Mutating a nanobody against PHLDB1

The target is human Pleckstrin homology-like domain family B member 1 (PHLDB1).

Target sequence: SKVCRGYLVKMGGKIKSWKKRWFVFDRLKRTLSYYVDKHETKLKGVIYFQAIEEVYYDHLRSAAKKRFFRFTMVTESPNPALTFCVKTHDRLYYMVAPSAEAMRIWMDVIVTGAE

Starting nanobody, numbered sequentially along the chain: EVQLVESGGGLVQPGGSLRLSCAASGFTFDDYYMSWVRQAPGKGLEWIGRIYSGGYTSYNPSLKSLVTISRDNSKNTLYLQMNSLRAEDTATYYCARELYFKRTDSSGKTTYYMDVWGQGTTVTVSS

Predicted complex (target, then binder):
């Protein structure tokens, strides 16, 4: 698919709380954008495909990780089993999908877009 | 005790077809990308293709017309369908579990790490 749209819950950038955002994946524009809601009138952020370094399921990532592991414990996902991560060079995005199937679809489109 | 076990290999005539299976156990199969890789006698490893957790597929361009990868998540099984087989397709075929997507700094190429491999199943294409 060239475009994928839907709500995902994501950890906020400035205020560390879980926020519902309307995500728009666009293969032609090569962006993953997110808005306040489905009307797409208030853009909150853009993730460019070329900035994406890693994409993974949160529950499968082993902890041979840096000392920043402790920060994620404070803002634990409301549903860890449905959480996937997109890492860029300057930020780690945590997204919660509404279902396991939705999570797999979003992962597939984002990974294939970033390739 | 994560395991991958390939089956379905054997002797097949040129022009024939064969379906290989890969039985997975010890992990949540649905959440992993899976690949097929082959190694012809005396040659290096050749990546065949990948199936993503949501069912999307990506293939080695040189093999795309000959192969189809599928998965049955209810059976924890990965499949490789091969058609119009040639003598050059003689190889040991492996399934592998991919760890995660990672982009490398050099040239922007993407890298996938295969952390679990099967023992392989041998396909011989000969008259």
């Amino acid at each position: 698919s060239k475009v994928c749209r839907g709500y995902l819950v994501k950890m906020g950038g400035k205020i560390k709380s879980w926020k519902k955002r309307w995500f728009v994946f666009d293969r032609l524009k090569r962006t993953l954008s997110y808005y306040v809601d489905k009307h797409e009138t208030k853009l909150k952020g853009v993730i460019y495909f070329q900035a994406i370094e890693e994409v993974y399921y949160d529950h499968l990532r082993s902890a041979a990780k840096k000392r920043f592991f402790r920060f994620t414990m404070v803002t634990e996902s409301p549903n860890p089993a449905l959480t996937f991560c997109v890492k860029t060079h300057d930020r780690l995005y945590y997204m919660v999908a509404p279902s396991a199937e939705a999570m797999r679809i979003w992962m597939d489109v984002i990974v294939t877009g970033a390739e | 005790e994560v395991q991958l076990v390939e089956s379905g290999g054997g002797l097949v005539q040129p022009g024939g077809s064969l379906r290989l299976s890969c039985a997975a156990s010890g992990f949540t199969f649905d959440d992993y990308y899976m690949s097929w890789v082959r190694q012809a006698p005396g040659k290096g490893l050749e990546w065949i293709g990948r199936i993503y957790s949501g069912g999307y597929t990506s293939y080695n361009p040189s093999l795309k017309s000959l192969v189809t990868i599928s998965r049955d998540n209810s059976k924890n099984t990965l499949y490789l369908q091969m058609n119009s087989l040639r003598a050059e397709d003689t190889a040991t075929y492996y399934c592998a579990r991919e760890l995660y997507f990672k982009r490398t700094d050099s040239s922007g190429k993407t890298t996938y790490y295969m952390d679990v491999w099967g023992q392989g199943t041998t396909v011989t294409v000969s008259s």

Every structure and effect on binding here is a computed prediction, presumably a sensible guess but not a measurement.

1. Problem: With the starting nanobody as the template, what do Y33W in CDR1 and E98D, L99I and Y100K in CDR3 do together? Solution: The modelled interaction gets much stronger, and this candidate becomes the template. Where Y33 touches only target V111, the larger W33 also meets V55, Y57 and M107 and hydrogen-bonds to Y57 and D108. Binder I99 gains backbone pairing with target Y57, which D98 only grazes. K100 replaces a loosely engaged tyrosine and forms a salt bridge with target E54. Fuller hydrophobic packing and matched charges probably help, though no mutation can be credited alone.

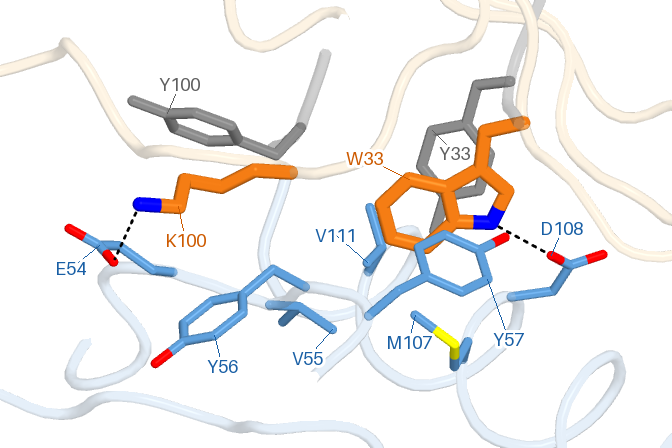
Y33W and Y100K, with old side chains gray, new ones orange, and target residues including E54, Y57, M107 and V111 blue. The close-ups each come from a single predicted structure, whose polar contacts are dashed; the discussion ignores those that don't recur across predictions.

2. Problem: What follows from two hydrophobic replacements, D31L in CDR1 and K102I in CDR3? Solution: The pair is predicted to be tolerated, and the template stays. L31 gives up the salt bridge to target R104 but adds packing against M103, plausibly an even trade. I102 rests against target E54 as the lysine does.

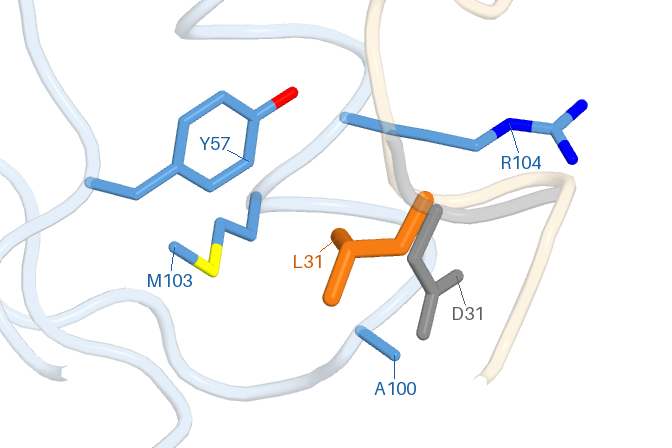
D31L beside target Y57, A100, M103 and R104.

3. Problem: How does the binder fare with G54Y in CDR2 and K102R? Solution: It comes out level in the prediction, so neither mutation is kept. Y54 adds packing against target I105 and D108, and R102 forms a salt bridge with target E54. Packing against target L60 and T112 is reduced elsewhere, which may offset these gains.

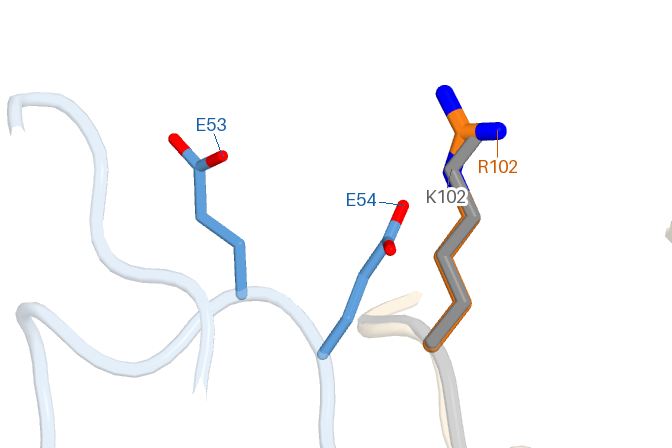
K102R beside target E53 and E54.

4. Problem: Suppose G54Y comes instead with T104N, D105P and S107T in CDR3? Solution: This candidate is a poorer predicted binder and is set aside. Y54 reaches target R104 and I105, and P105 newly touches target E53, while binder positions 104 and 107 remain without lasting contacts. Meanwhile, binder Y32 loses its hold on target H59 and L60, and binder R103 stops packing against E53. The rigid proline may disturb CDR3, but its effect is not isolated.

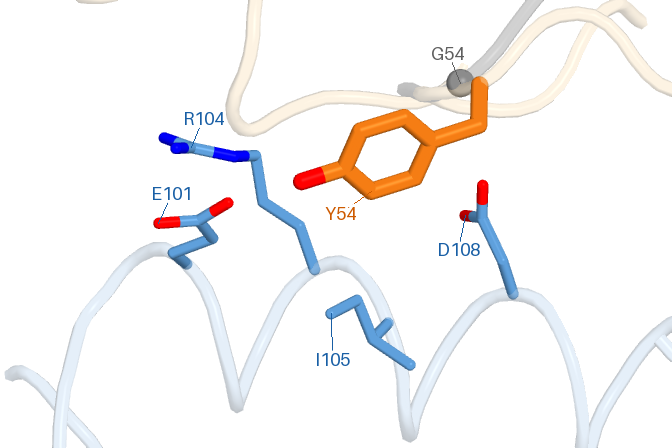
G54Y near target R104, I105 and D108.

5. Problem: What if D31L is paired with the aromatic mutation K102Y? Solution: The modelled interaction is essentially unchanged, as is the template. L31 touches target M103 but loses the aspartate's contacts with Y57 and R104. Y102 lies against target E54, as lysine, isoleucine and arginine all do, suggesting a permissive position.

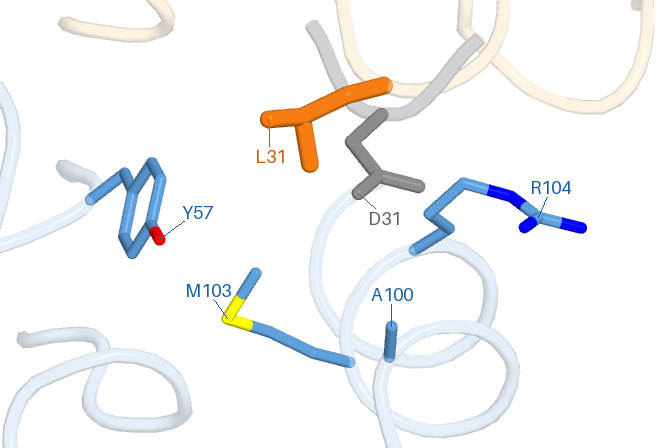
D31L with target Y57, A100, M103 and R104.

6. Problem: Does S53T, a single added methyl group in CDR2, matter? Solution: It is predicted to be tolerated, without enough difference to change the template. T53 keeps the serine's packing against target R104 and its backbone hydrogen bond to D108. It adds a side-chain bond to D108, which appears to count for little by itself.

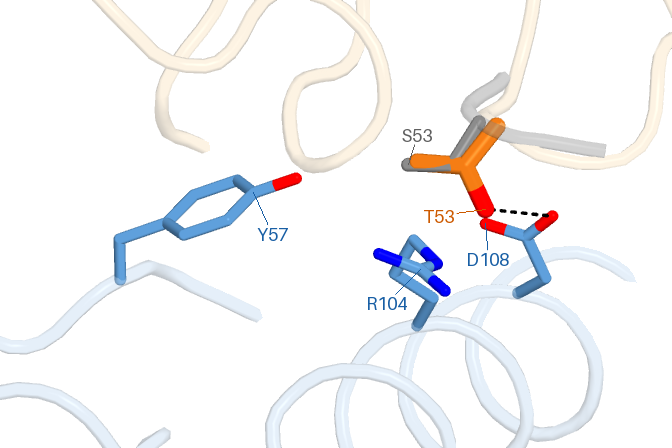
S53T beside target Y57, R104 and D108.

7. Problem: What happens when S53T is joined by its neighbor G54S? Solution: The modelled interface improves slightly, and both mutations enter the template. Each residue keeps its backbone hydrogen bond to target D108 and adds one from its hydroxyl, a natural partner for a carboxylate. Since S53T alone is neutral, the small gain probably comes from S54 or from the two acting together.

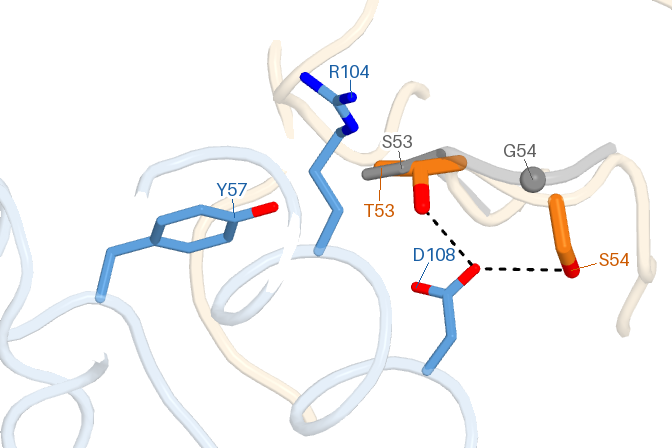
S53T and G54S with target Y57, R104 and D108.

8. Problem: How does this template respond to D31L and S54R? Solution: The candidate comes out about even in the prediction and is not adopted. L31 exchanges the salt bridge with target R104 for packing against A100 and M103. R54 loses the hydroxyl bond to target D108 but keeps the backbone bond and reaches I105. New contacts along this helix seem to balance the lost polar ones.

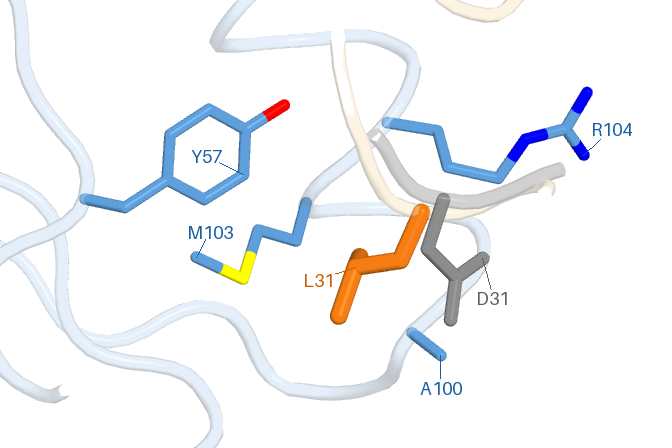
D31L among target Y57, A100, M103 and R104.

9. Problem: What is the effect of Y32E in CDR1 together with S54N? Solution: The pair is predicted to be severely damaging, so the template stands. In the template, Y32 lies against target Y57 and L60, and S54 bonds to target D108. The candidate cannot be placed reliably on the target, leaving its contacts unknown. Replacing a packed aromatic ring with a charge is a plausible cause, but S54N may share the blame.

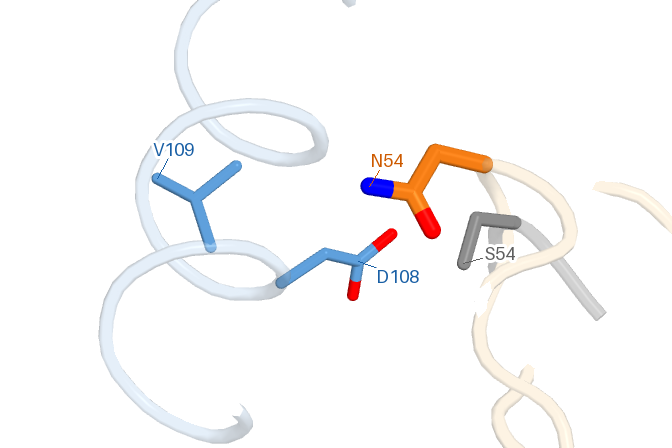
S54N with target D108 and V109.

10. Problem: Where does a candidate with D31L, T104N and the reversion T53S land? Solution: It is a comparable predicted binder, and nothing is carried forward. L31 again trades the salt bridge to target R104 for contact with M103. S53 loses the side-chain bond to target D108 but holds the backbone one, and binder N104 finds no stable partner.

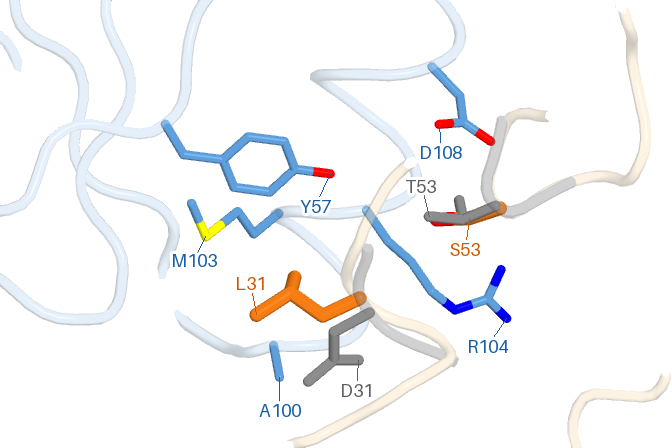
D31L and T53S near target Y57, M103, R104 and D108.

11. Problem: What comes of adding a lysine to CDR2 and removing one from CDR3, through Y56K and K102I? Solution: The modelled interaction gets weaker, and the template is retained. K56 preserves the tyrosine's contact with target T112 but brings a positive charge near target R27. I102 still touches target E54 but lacks the salt bridge that K102 makes in this template. Both electrostatic changes could contribute.

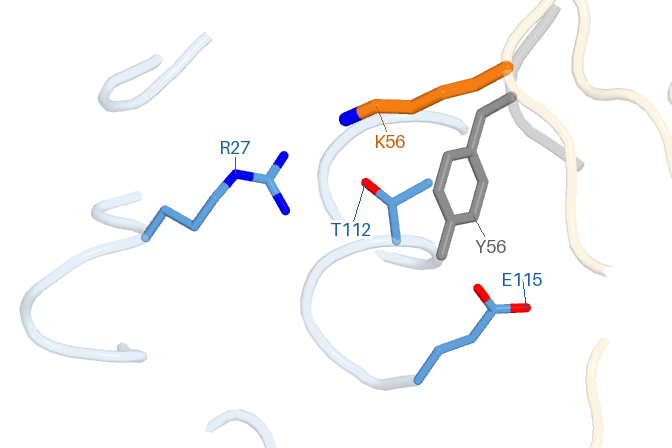
Y56K beside target R27, T112 and E115.

12. Problem: And if Y56K is combined with T104N instead? Solution: This pair is predicted to be tolerated, leaving the template as it is. K56 again sits near target R27 and now loses contact with T112, while binder N104 remains unengaged. The nearby like charge therefore seems insufficient to explain candidate 11, where the combination with K102I may be what matters.

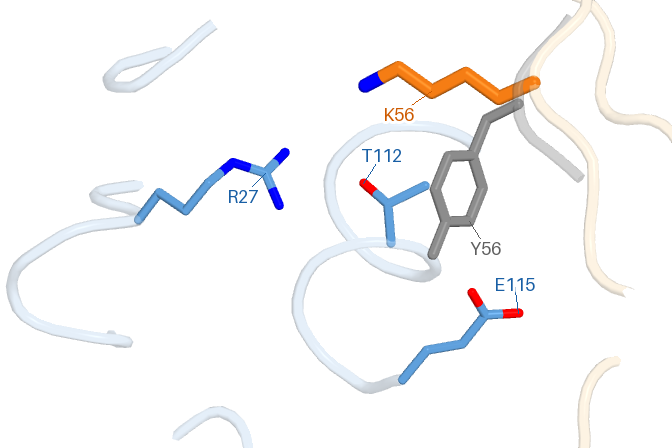
Y56K with target R27, T112 and E115.

13. Problem: What do D31L, S54R and K102I do alongside Y112W in CDR3? Solution: This candidate comes out far ahead in the prediction and becomes the template. L31 settles against target A100 and M103, R54 against R104 and I105, and I102 against E54, at the cost of the salt bridges from binder positions 31 and 102. Whereas Y112 has no persistent contact in the previous template, the larger W112 reaches target V111 and E115. The other three mutations have appeared in neutral candidates, so the tryptophan is the likeliest contributor, although it is not tested alone.

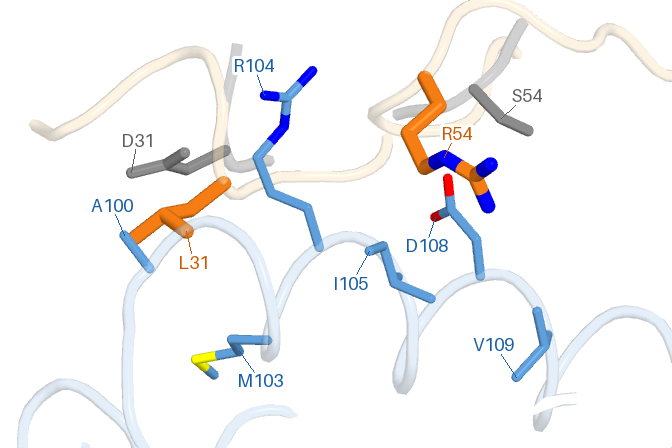
D31L and S54R along target A100, M103, R104, I105 and D108.

14. Problem: How much does R103K, which conserves the charge in CDR3, change things? Solution: The modelled interface holds steady, and the template keeps its arginine. K103 reproduces the hydrogen bonds to the backbone of target F49, I52 and A114, as well as the backbone pairing with E53. Either long, positive hydrogen-bond donor appears to suit this site.

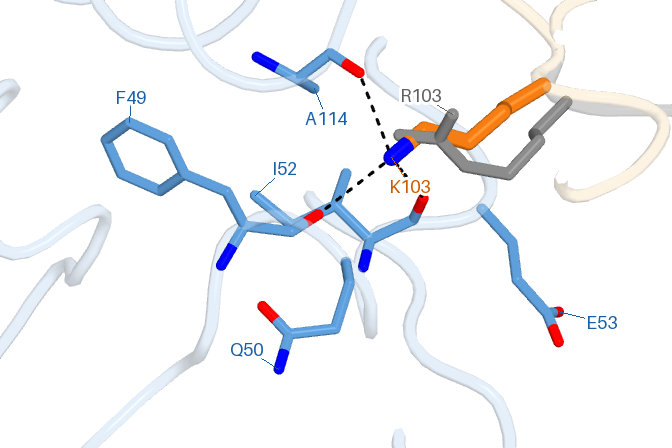
R103K among target F49, I52, E53 and A114.

15. Problem: What results from D105P together with the reversion W112Y? Solution: The modelled interface deteriorates sharply, and both mutations are dropped. Y112 loses the tryptophan's packing against target V111 and E115, while binder position 105 makes no lasting contact before or after. This supports a role for W112, but D105P also occurs in the poorer candidate 4, so the proline may carry its own cost.

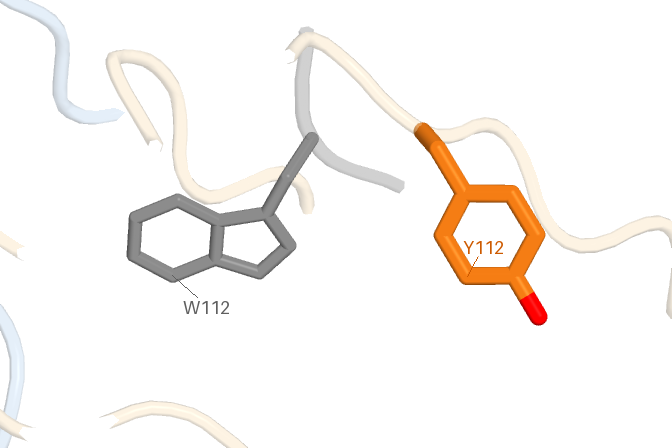
W112Y, with the old binder laid onto the new pose and no target residue near enough to draw.

The best design overall is candidate 13, a far better predicted binder than the start, with a confidently modelled interface. It carries D31L, Y33W, S53T, G54R, E98D, L99I, Y100K, K102I and Y112W.

Final sequence: EVQLVESGGGLVQPGGSLRLSCAASGFTFDLYWMSWVRQAPGKGLEWIGRIYTRGYTSYNPSLKSLVTISRDNSKNTLYLQMNSLRAEDTATYYCARDIKFIRTDSSGKTTWYMDVWGQGTTVTVSS

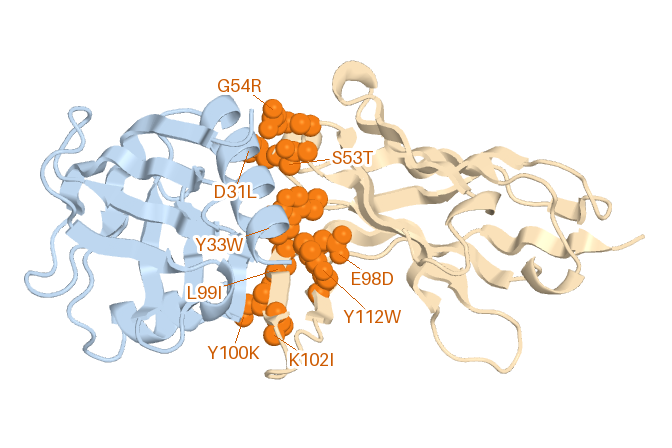
The final complex, with the target pale blue, the binder pale orange and side chains that differ from the start as orange spheres.

What, then, does this target want from a binder? The predictions favor large aromatic side chains around target V111, supplied by binder W33, Y52, F101 and W112, with Y32 covering target Y57 and L60. Along the target's strand, they favor backbone pairing from binder positions 99, 101 and 103, a lysine at 100 facing target E54, and arginine or lysine at 103. Target D108 accepts hydrogen bonds from W33 and the CDR2 backbone, with a small hydroxyl residue fitting at binder position 53. Binder positions 31, 54 and 102 accept varied chemistry.

The predictions argue against shrinking W112 to tyrosine, placing glutamate at binder position 32 or proline at 105, and combining Y56K with K102I. Each of these warnings rests on mutations made together, so the share of any single one remains uncertain.